# A nanobody against a DUF721 domain-containing protein

The surface covered by this nanobody was built around the strands of a DUF721 domain-containing protein, together with neighboring helices and loops. It offered mixed chemistry, with valines and isoleucines lying close to charged and polar side chains.

The target sequence: MKHIDTKSRINKTLCLKEELESFMNYIGLDSKMQELKIIEIWNECVGDAISNYSTPVGIRKNKLIVKAENAAWRYELSLKKEEIINNLNKKLKNKIIREIIFV

The starting nanobody: QLQLVESGGGLVQAGGSMRLSCAASGTISRYEVGWHRQAPGKQRELVARIIFDSTKYDDSVKGRFTISRDNTKNTVYLQMNSLKVEDTAVYYCAAAELTFEFPRGDYDYWGQGTQVTVSS

In silico complex, binder last:
């Protein structure tokens, strides 16, 4: 699917993106990129101090699963849960996270 | 493809105890696993679920049921104590893999179910 002008360049870009995404899904890179994106958003939201002792490990429905370094960090982060949810949803520009589970 | 097989059901007197097992054909450490039940003429409902070591229970079973998991055996358990006639149902285990995408739908894998009958 090619065109000689601006539409051709747009179609070429879309085709390359789709081929790259399909290849990344085939070798599992799409899942890894999604993981890195969520980790980046977490780090930006909570800052270096918290992100050194916690990291997202998965998503289930509207729940973000975050591994904390120890029980003390799980407790401290749970006290800030609602604030963190609000900031994450602001970064995501969508009210999609309803719960964080610290493990 | 993950396969789930429930076992441990049967007939039990009210007030009794029973332990259900959900054996998985592969590693379940990164899965949410849930126990569901469906009584005759009713919709299937979530009873308990476990994500890593985090548990949650339906209000009707809190304090009576305990969900647990043994990742070395790829098995999830439901310990049911103080059983009531109302707990009579087919019990299903179900699993969904944790992802890094929002949102995700229902459970991806279901077992065949095991009957639990609580007689008075």
């Amino acid at each position: 699917m090619k065109h000689i002008d601006t539409k051709s360049r747009i179609n070429k870009t879309l085709c390359l993106k789709e081929e790259l995404e399909s290849f990344m899904n085939y070798i599992g890179l799409d899942s890894k990129m999604q993981e890195l994106k969520i980790i980046e958003i977490w780090n930006e939201c909570v800052g270096d101090a918290i992100s050194n002792y916690s990291t997202p490990v998965g998503i289930r429905k509207n729940k973000l699963i975050v591994k904390a370094e120890n029980a003390a960090w799980r407790y401290e982060l749970s006290l800030k849960k609602e604030e963190i949810i609000n900031n994450l949803n602001k970064k995501l520009k969508n009210k999609i996270i309803r719960e964080i589970i610290f493990v | 493809q993950l396969q789930l097989v429930e076992s441990g059901g049967g007939l039990v007197q009210a007030g009794g105890s029973m332990r259900l097992s959900c054996a998985a054909s592969g590693t379940i450490s990164r899965y949410e696993v849930g126990w569901h039940r469906q009584a005759p003429g009713k919709q299937r409902e979530l009873v308990a679920r476990i994500i890593f070591d985090s548990t949650k229970y339906d209000d009707s079973v809190k304090g009576r049921f305990t969900i647990s998991r043994d990742n070395t055996k790829n098995t999830v358990y439901l310990q049911m104590n103080s059983l009531k006639v109302e707990d009579t149902a087919v019990y299903y285990c179900a699993a969904a893999e944790l992802t890094f995408e929002f949102p995700r739908g229902d459970y991806d894998y279901w077992g065949q179910g095991t009957q639990v009958t609580v007689s008075s």

Every structure and outcome here came from computational prediction, with nothing measured at the bench. Residues are numbered sequentially along each chain, without an antibody numbering scheme. Each variant was made by mutating the best design so far, and was compared with that design.

## The CDR3 loop

We begin in the binder's third antigen-binding loop, CDR3, with glutamate in place of Gly105, whose backbone hydrogen-bonded to target Arg60. When this mutation was introduced, predicted binding improved, and it was kept. The glutamate only grazed Arg60, but binder Phe100 gained contacts with target Tyr26, Pro56 and Ile59, while its neighbors lost contacts with target Gln34 and Asn62. The benefit may have come from a resettling of the loop.

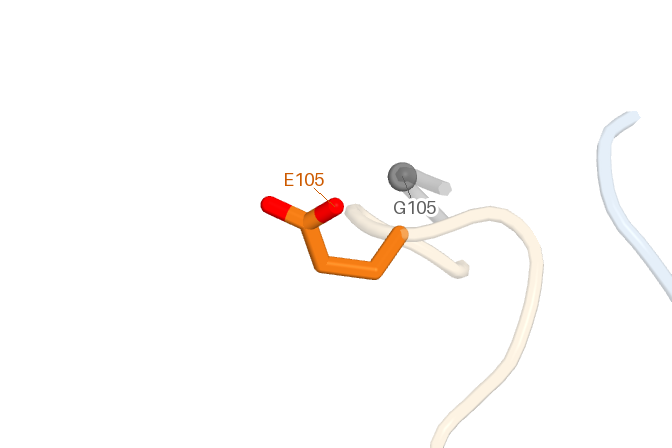
Glutamate in place of Gly105, with the old side chain gray and the new one orange; target residues, blue in other close-ups, were too distant to draw. These views use one predicted model apiece and draw its polar contacts as dashes; the text follows the consensus of the predictions, so the two can differ.

Next came tryptophan in place of Phe100, together with aspartate in place of Pro103. Phe100 lay against target Gln34, Glu35, Ile38 and the strand from Pro56 to Ile59, while Pro103 touched target Lys61. This variant was predicted to be a far better binder, and both mutations were carried forward. Tryptophan kept the same partners, and Asp103 hydrogen-bonded to target Asn62 and, backbone to backbone, to Lys61. A larger ring may have filled the site better, and replacing proline freed a backbone NH, but neither mutation could be credited alone.

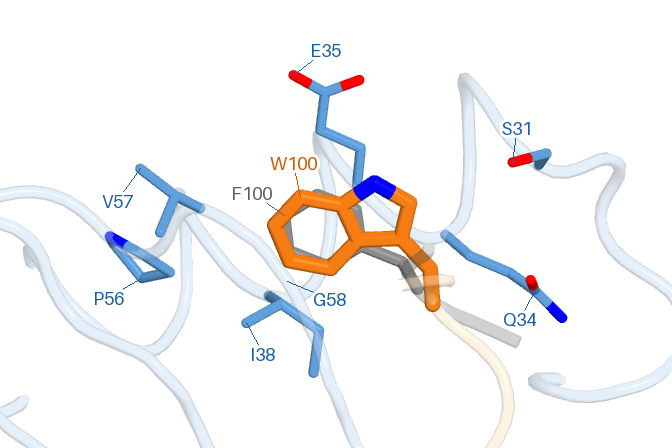
Tryptophan in place of Phe100, with target Gln34, Glu35, Ile38 and Pro56 to Gly58.

Then we had isoleucine in place of Thr99, which shared a backbone hydrogen bond with target Ile59. The computed effect on binding was detrimental. That bond survived, so the contacts did not explain the loss.

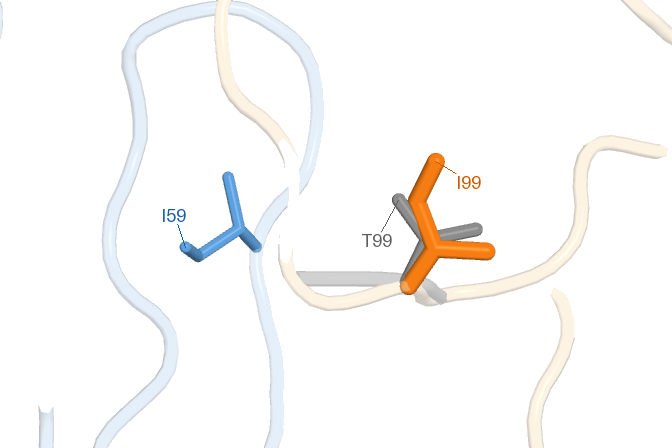
Isoleucine in place of Thr99, beside target Ile59.

## The target's valines and isoleucines

Over in CDR2, a variant put alanine in place of Phe52, whose ring rested on target Val57, Ile65 and Val103. Carrying alanine, the binder was impaired in predicted binding. Ala52 only brushed target Ile101 and Val103. A methyl group probably could not cover this nonpolar patch, and new packing by binder Ser54 and Leu98 did not compensate.

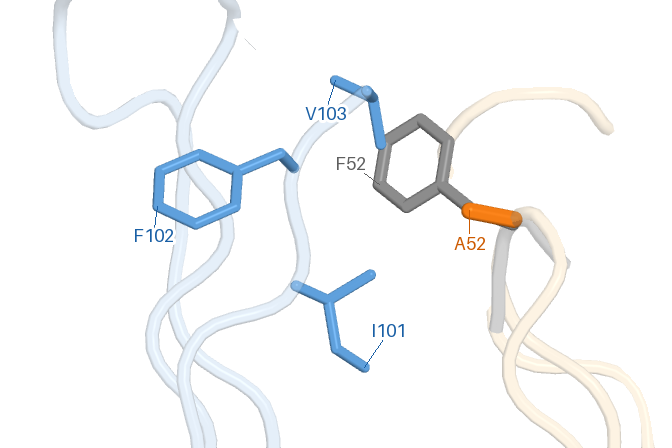
Alanine in place of Phe52, with the old binder overlaid on the new pose near target Ile101, Phe102 and Val103.

Back in CDR3 came leucine in place of the binder's Phe102, which touched target Tyr26, Ile38, Ile59, Ile96 and Ile97. With this mutation, modelled binding weakened. Of those partners, leucine retained only Ile59 and Ile97. Its backbone gained hydrogen bonds to target Asn62, but these apparently could not replace the ring's broad packing.

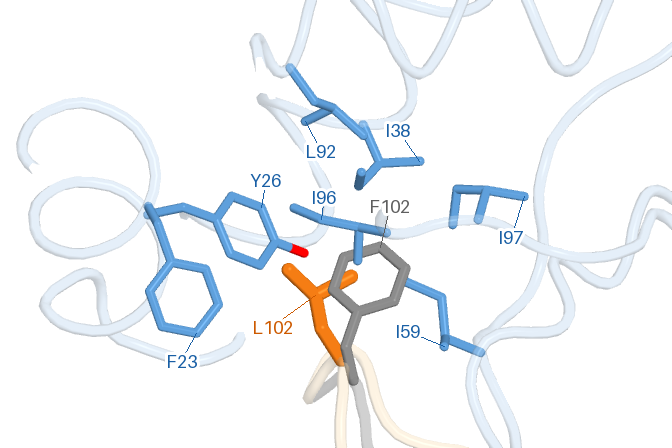
Leucine in place of binder Phe102, among target Tyr26, Ile38, Ile59, Ile96 and Ile97.

Nearby, a variant had isoleucine in place of Leu98, which leaned on target Ile65. It was predicted to bind better than the best design so far, and took over that role. Ile98 kept Ile65 and added target Gly58, while the backbone of binder Asp103 gained a hydrogen bond to target Asn62. Branching closer to the backbone seemed to suit this stretch of strand.

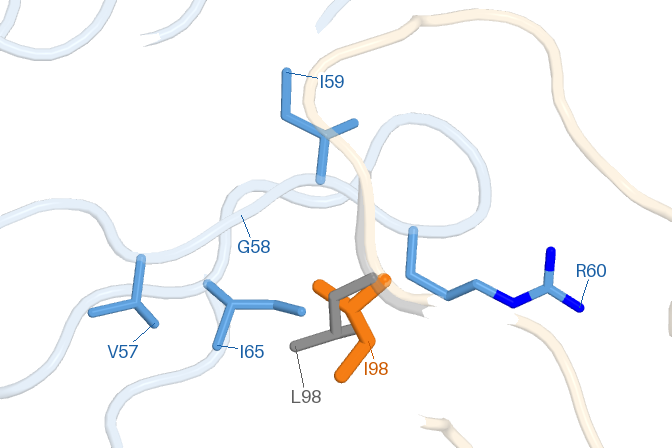
Isoleucine in place of Leu98, with target Val57 to Arg60 and Ile65.

On that background came isoleucine in place of binder Phe102, whose ring now met target Ile38, Ile59, Asn62, Ile96 and Ile97. The predicted effect was unfavorable. Isoleucine reached only target Tyr26 and Ile96, suggesting that hydrophobicity alone was insufficient without the ring's size and shape.

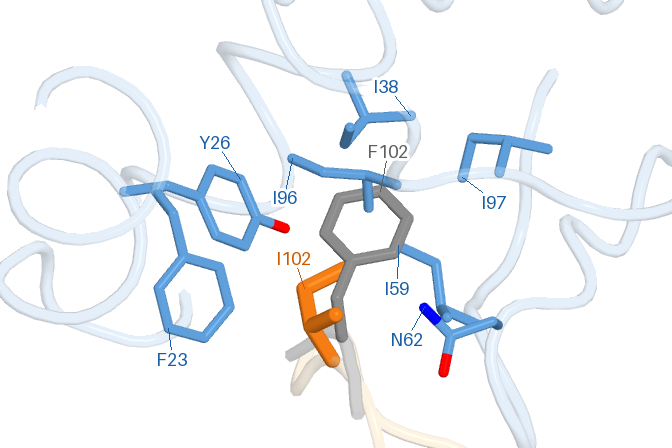
Isoleucine in place of binder Phe102, with target Tyr26, Ile38, Ile59, Asn62, Ile96 and Ile97.

## Around target Arg60

Still in CDR3, we turn to glutamine in place of Ala96, a small residue tucked against target Arg60. Carrying glutamine, the nanobody was expected to bind less well. Gln96 hydrogen-bonded to Arg60, and binder Asp106 gained a salt bridge to target Lys61. However, the backbone of binder residues 103 to 105 lost hydrogen bonds to target Asn62 and Arg60. The longer side chain may have disturbed more than it added.

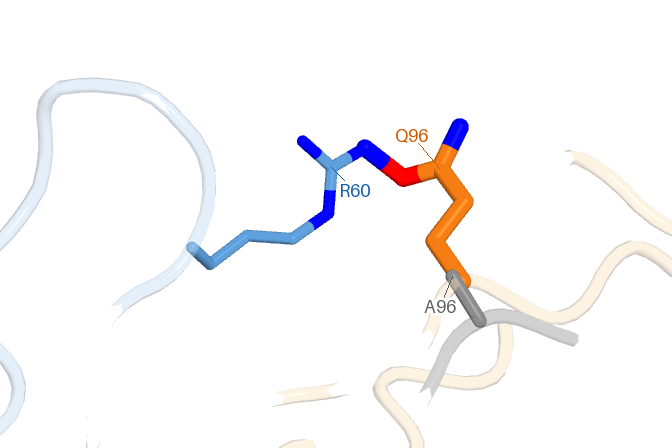
Glutamine in place of Ala96, beside target Arg60.

Farther along the loop was aspartate in place of Tyr107, which only skimmed target Arg60 and Lys61. When it was introduced, computed binding weakened. Asp107 found no stable partner. Although binder Asp108 formed a salt bridge with Arg60, the backbones of binder Arg104 and Glu105 let go of that arginine, so the tyrosine may have been supporting the loop's shape.

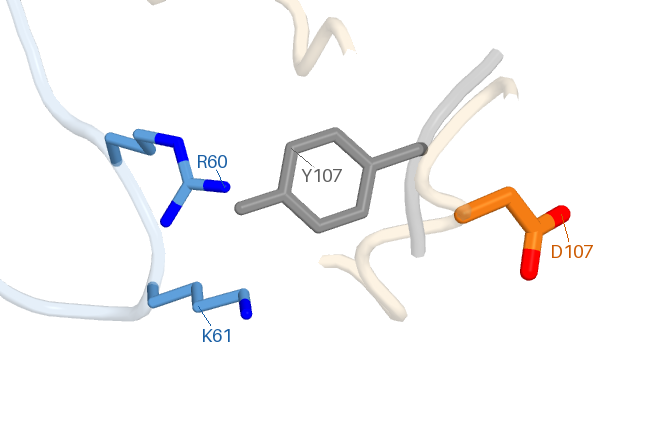
Aspartate in place of Tyr107, with target Arg60 and Lys61.

What about alanine in place of that same lightly touching Tyr107? This variant was a worse binder in the prediction. Alanine made no lasting target contact, binder Phe102 lost target Ile38, and backbone bonds to target Asn62 and Arg60 disappeared. Since both a charged and a neutral replacement suffered, the missing tyrosine was the likelier cause.

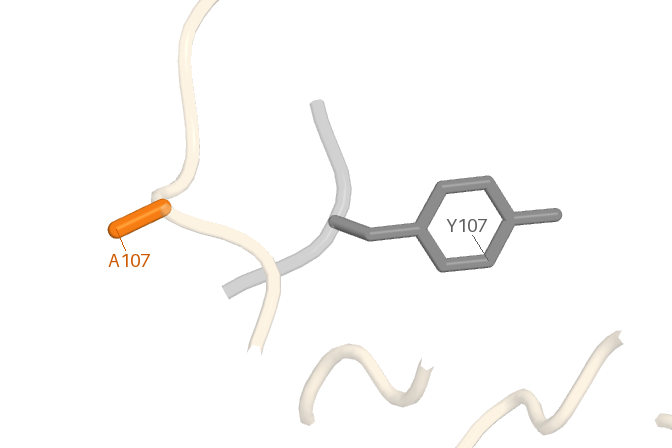
Alanine in place of Tyr107, with the old binder overlaid on the new pose and no target residue near enough to draw.

The next mutation was glutamate in place of Ile98, which sat against target Gly58 and Ile65. Its effect on predicted binding was severely detrimental. Glu98 left both partners and formed a salt bridge with target Arg60, while binder Glu32 lost its own bridge to that arginine. Binder Arg30 and Phe52 also lost their contacts with target Val57. The new charge probably competed for Arg60 while sacrificing nonpolar packing.

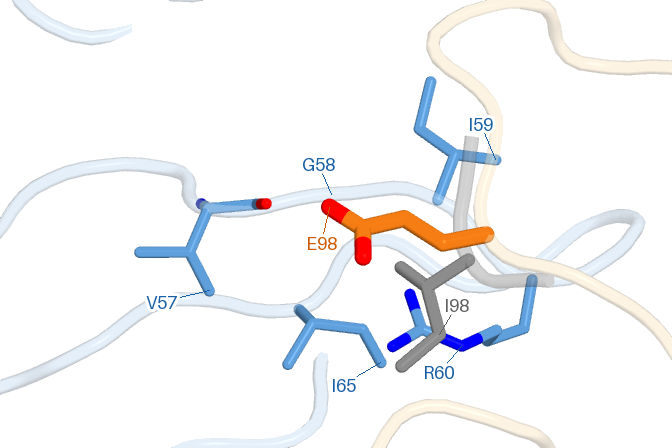
Glutamate in place of Ile98, with target Val57 to Arg60 and Ile65.

## The target's loops and the CDR2 contact

One variant combined methionine in place of Ser54, in CDR2, with valine in place of binder Phe102. The serine lay at the fringe of target Ile101 and Val103, and the ring contacted target Asn62 and the isoleucine cluster. With this pair, the binder was impaired in modelled binding. Met54 remained peripheral, Val102 held only target Asn62 and Ile96, and binder Asp103 lost its bonds to Asn62. Lost ring packing would fit the earlier results at position 102, though the two mutations were not separated.

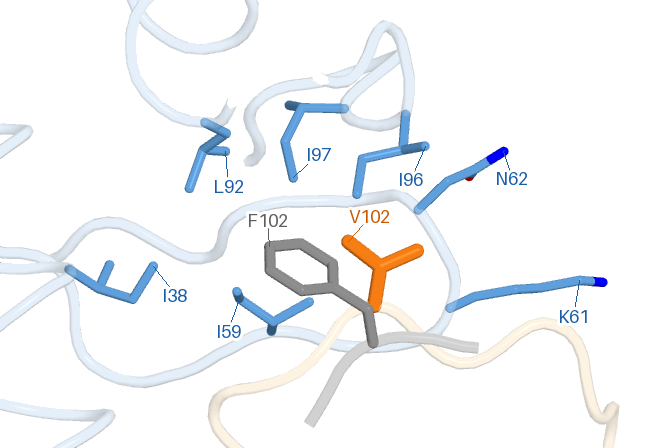
Valine in place of binder Phe102, with target Ile38, Ile59, Asn62, Ile96 and Ile97.

Next door came histidine in place of Asp103, which hydrogen-bonded to target Asn62 through both backbone and side chain. This left predicted binding essentially unchanged, and aspartate stayed. Histidine preserved both bonds and also touched target Ile96, suggesting that a negative charge was not essential here.

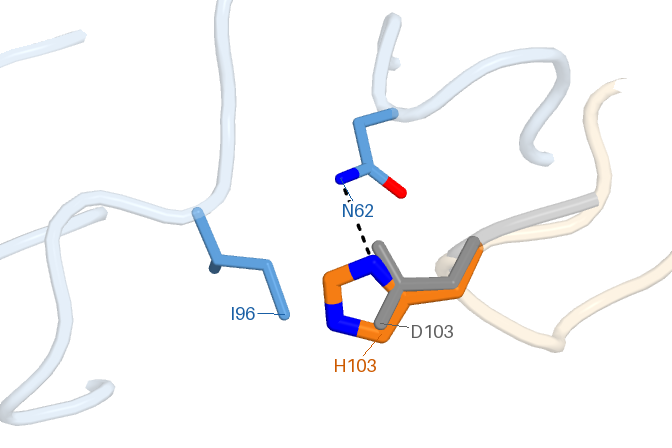
Histidine in place of Asp103, with target Asn62 and Ile96.

In CDR2, we then had asparagine in place of Phe52, the ring covering target Val57, Ile65 and Val103. This variant was computed to bind worse than the best design so far. Asparagine kept only Val103. Like alanine, it probably offered too little nonpolar surface.

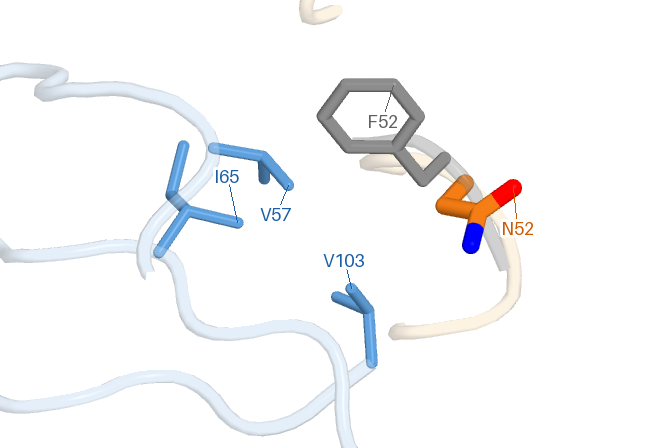
Asparagine in place of Phe52, with target Val57, Ile65 and Val103.

## CDR1 and the middle of CDR3

In CDR1, a variant placed isoleucine in the position of Glu32, which lay against target Arg60 and formed a salt bridge with it. The predicted effect was strongly detrimental. Isoleucine still touched the arginine but could not pair with its charge. Binder Phe52 lost target Ile65 and Val103 as its neighbors picked up contacts, so the bridge may have helped position the wider interface.

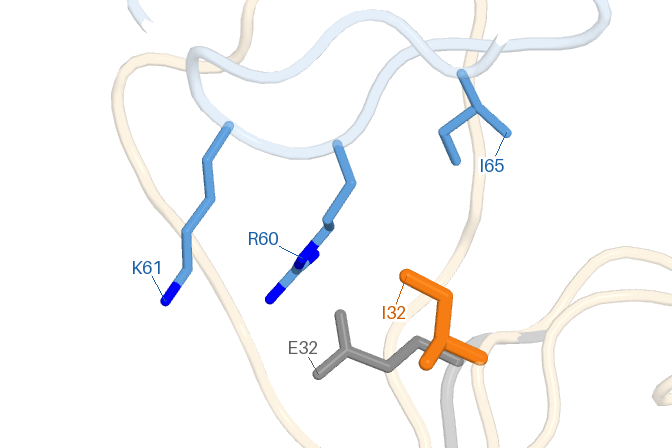
Isoleucine in place of Glu32, with target Arg60, Lys61 and Ile65.

A CDR3 variant paired aspartate in place of Glu97 with histidine in place of Trp100. Glu97 scarcely reached target Arg60, whereas Trp100 spanned target Gln34, Glu35 and Ile38 on the helix and Pro56 to Gly58 on the strand. Carrying both, the binder was greatly impaired in predicted binding. It could not be placed reliably on the target, so no new contacts could be read. Losing the large ring was a plausible cause, but the shorter acid may also have contributed.

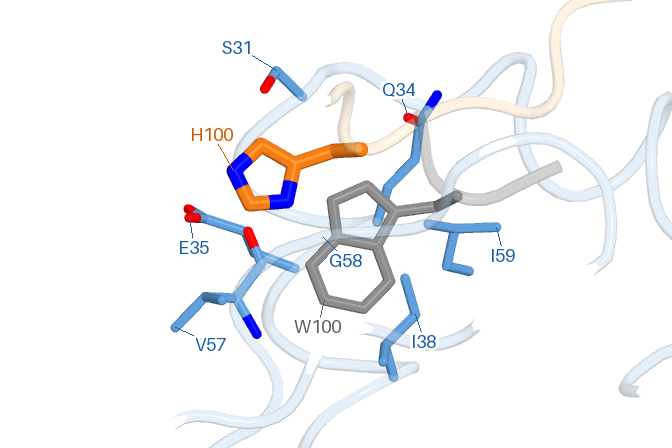
Histidine in place of Trp100, with target Gln34, Glu35, Ile38 and Val57 to Ile59.

Then came aspartate in place of Glu101, which made only glancing contact with target Ile59. When the side chain was shortened, modelled binding weakened. Aspartate's own contact was just as faint, but binder residues 102 to 104 lost contacts with target Asn62 and Arg60. The effect was perhaps transmitted through the loop's conformation.

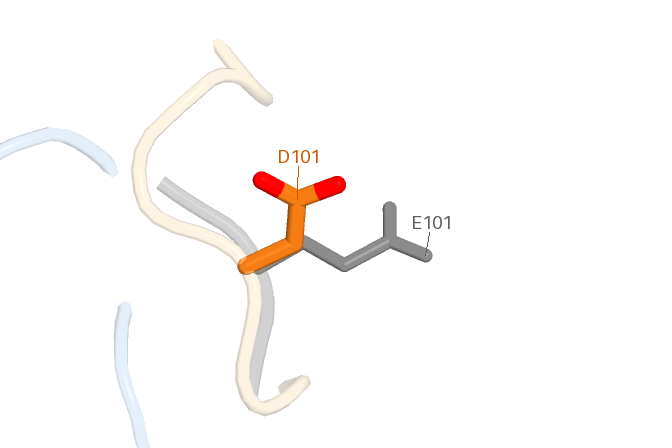
Aspartate in place of Glu101, with no target residue near enough to draw.

Beside it, we had asparagine in place of binder Phe102, whose partners were target Ile38, Ile59, Asn62, Ile96 and Ile97. This variant was predicted to be a far worse binder. Asparagine touched Asn62 and hydrogen-bonded to its backbone, but every isoleucine contact vanished, as did binder Asp103's bonds to Asn62. Being both smaller and polar probably made it especially ill-suited to the cluster.

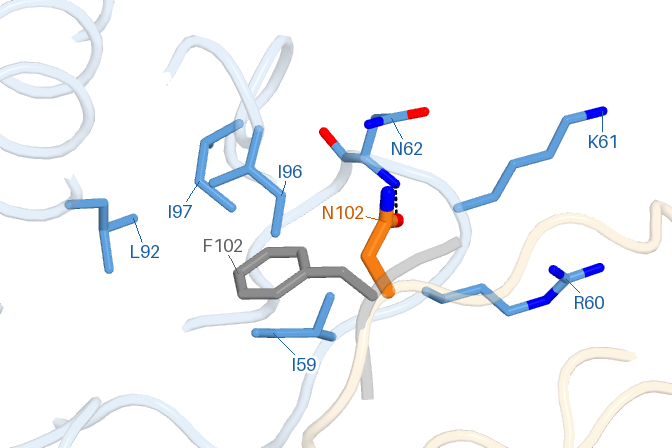
Asparagine in place of binder Phe102, with target Ile59 to Asn62, Leu92, Ile96 and Ile97.

## The whole interface

The best design overall carried isoleucine in place of Leu98, tryptophan in place of Phe100, aspartate in place of Pro103 and glutamate in place of Gly105. It was predicted to bind far better than the start, with a confidently modelled interface.

Its sequence: QLQLVESGGGLVQAGGSMRLSCAASGTISRYEVGWHRQAPGKQRELVARIIFDSTKYDDSVKGRFTISRDNTKNTVYLQMNSLKVEDTAVYYCAAAEITWEFDREDYDYWGQGTQVTVSS

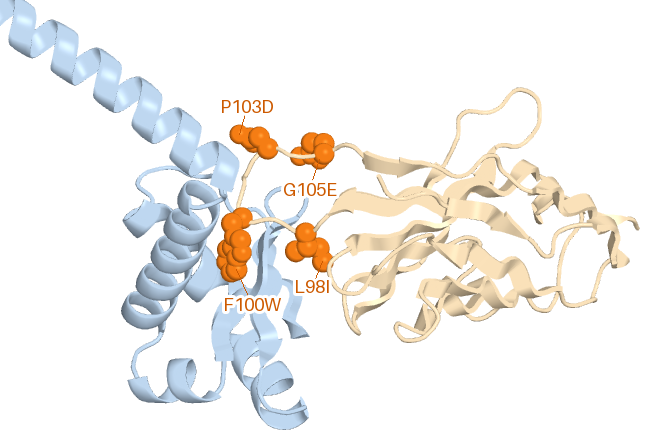
The final complex, with the target pale blue, the binder pale orange and side chains differing from the start as orange spheres.

So what did this target want from a binder? The predictions favored large aromatic side chains at three binder positions: phenylalanine at 52 over the nonpolar strand surface, phenylalanine at 102 against the isoleucine cluster, and tryptophan at 100 between helix and strand, although that position was never changed alone. They also favored isoleucine at 98, and glutamate at 32 to pair with target Arg60.

Around those anchors, the predictions preferred a CDR3 whose backbone could hydrogen-bond along target Ile59 to Asn62. That loop had a small Ala96, along with Thr99, Glu101, Glu105 and Tyr107, and accepted either aspartate or histidine at 103. The predictions disfavored shrinking the aromatic rings, putting an acid at 98 or removing the one at 32, and gaining a new polar contact at the cost of the existing backbone bonds.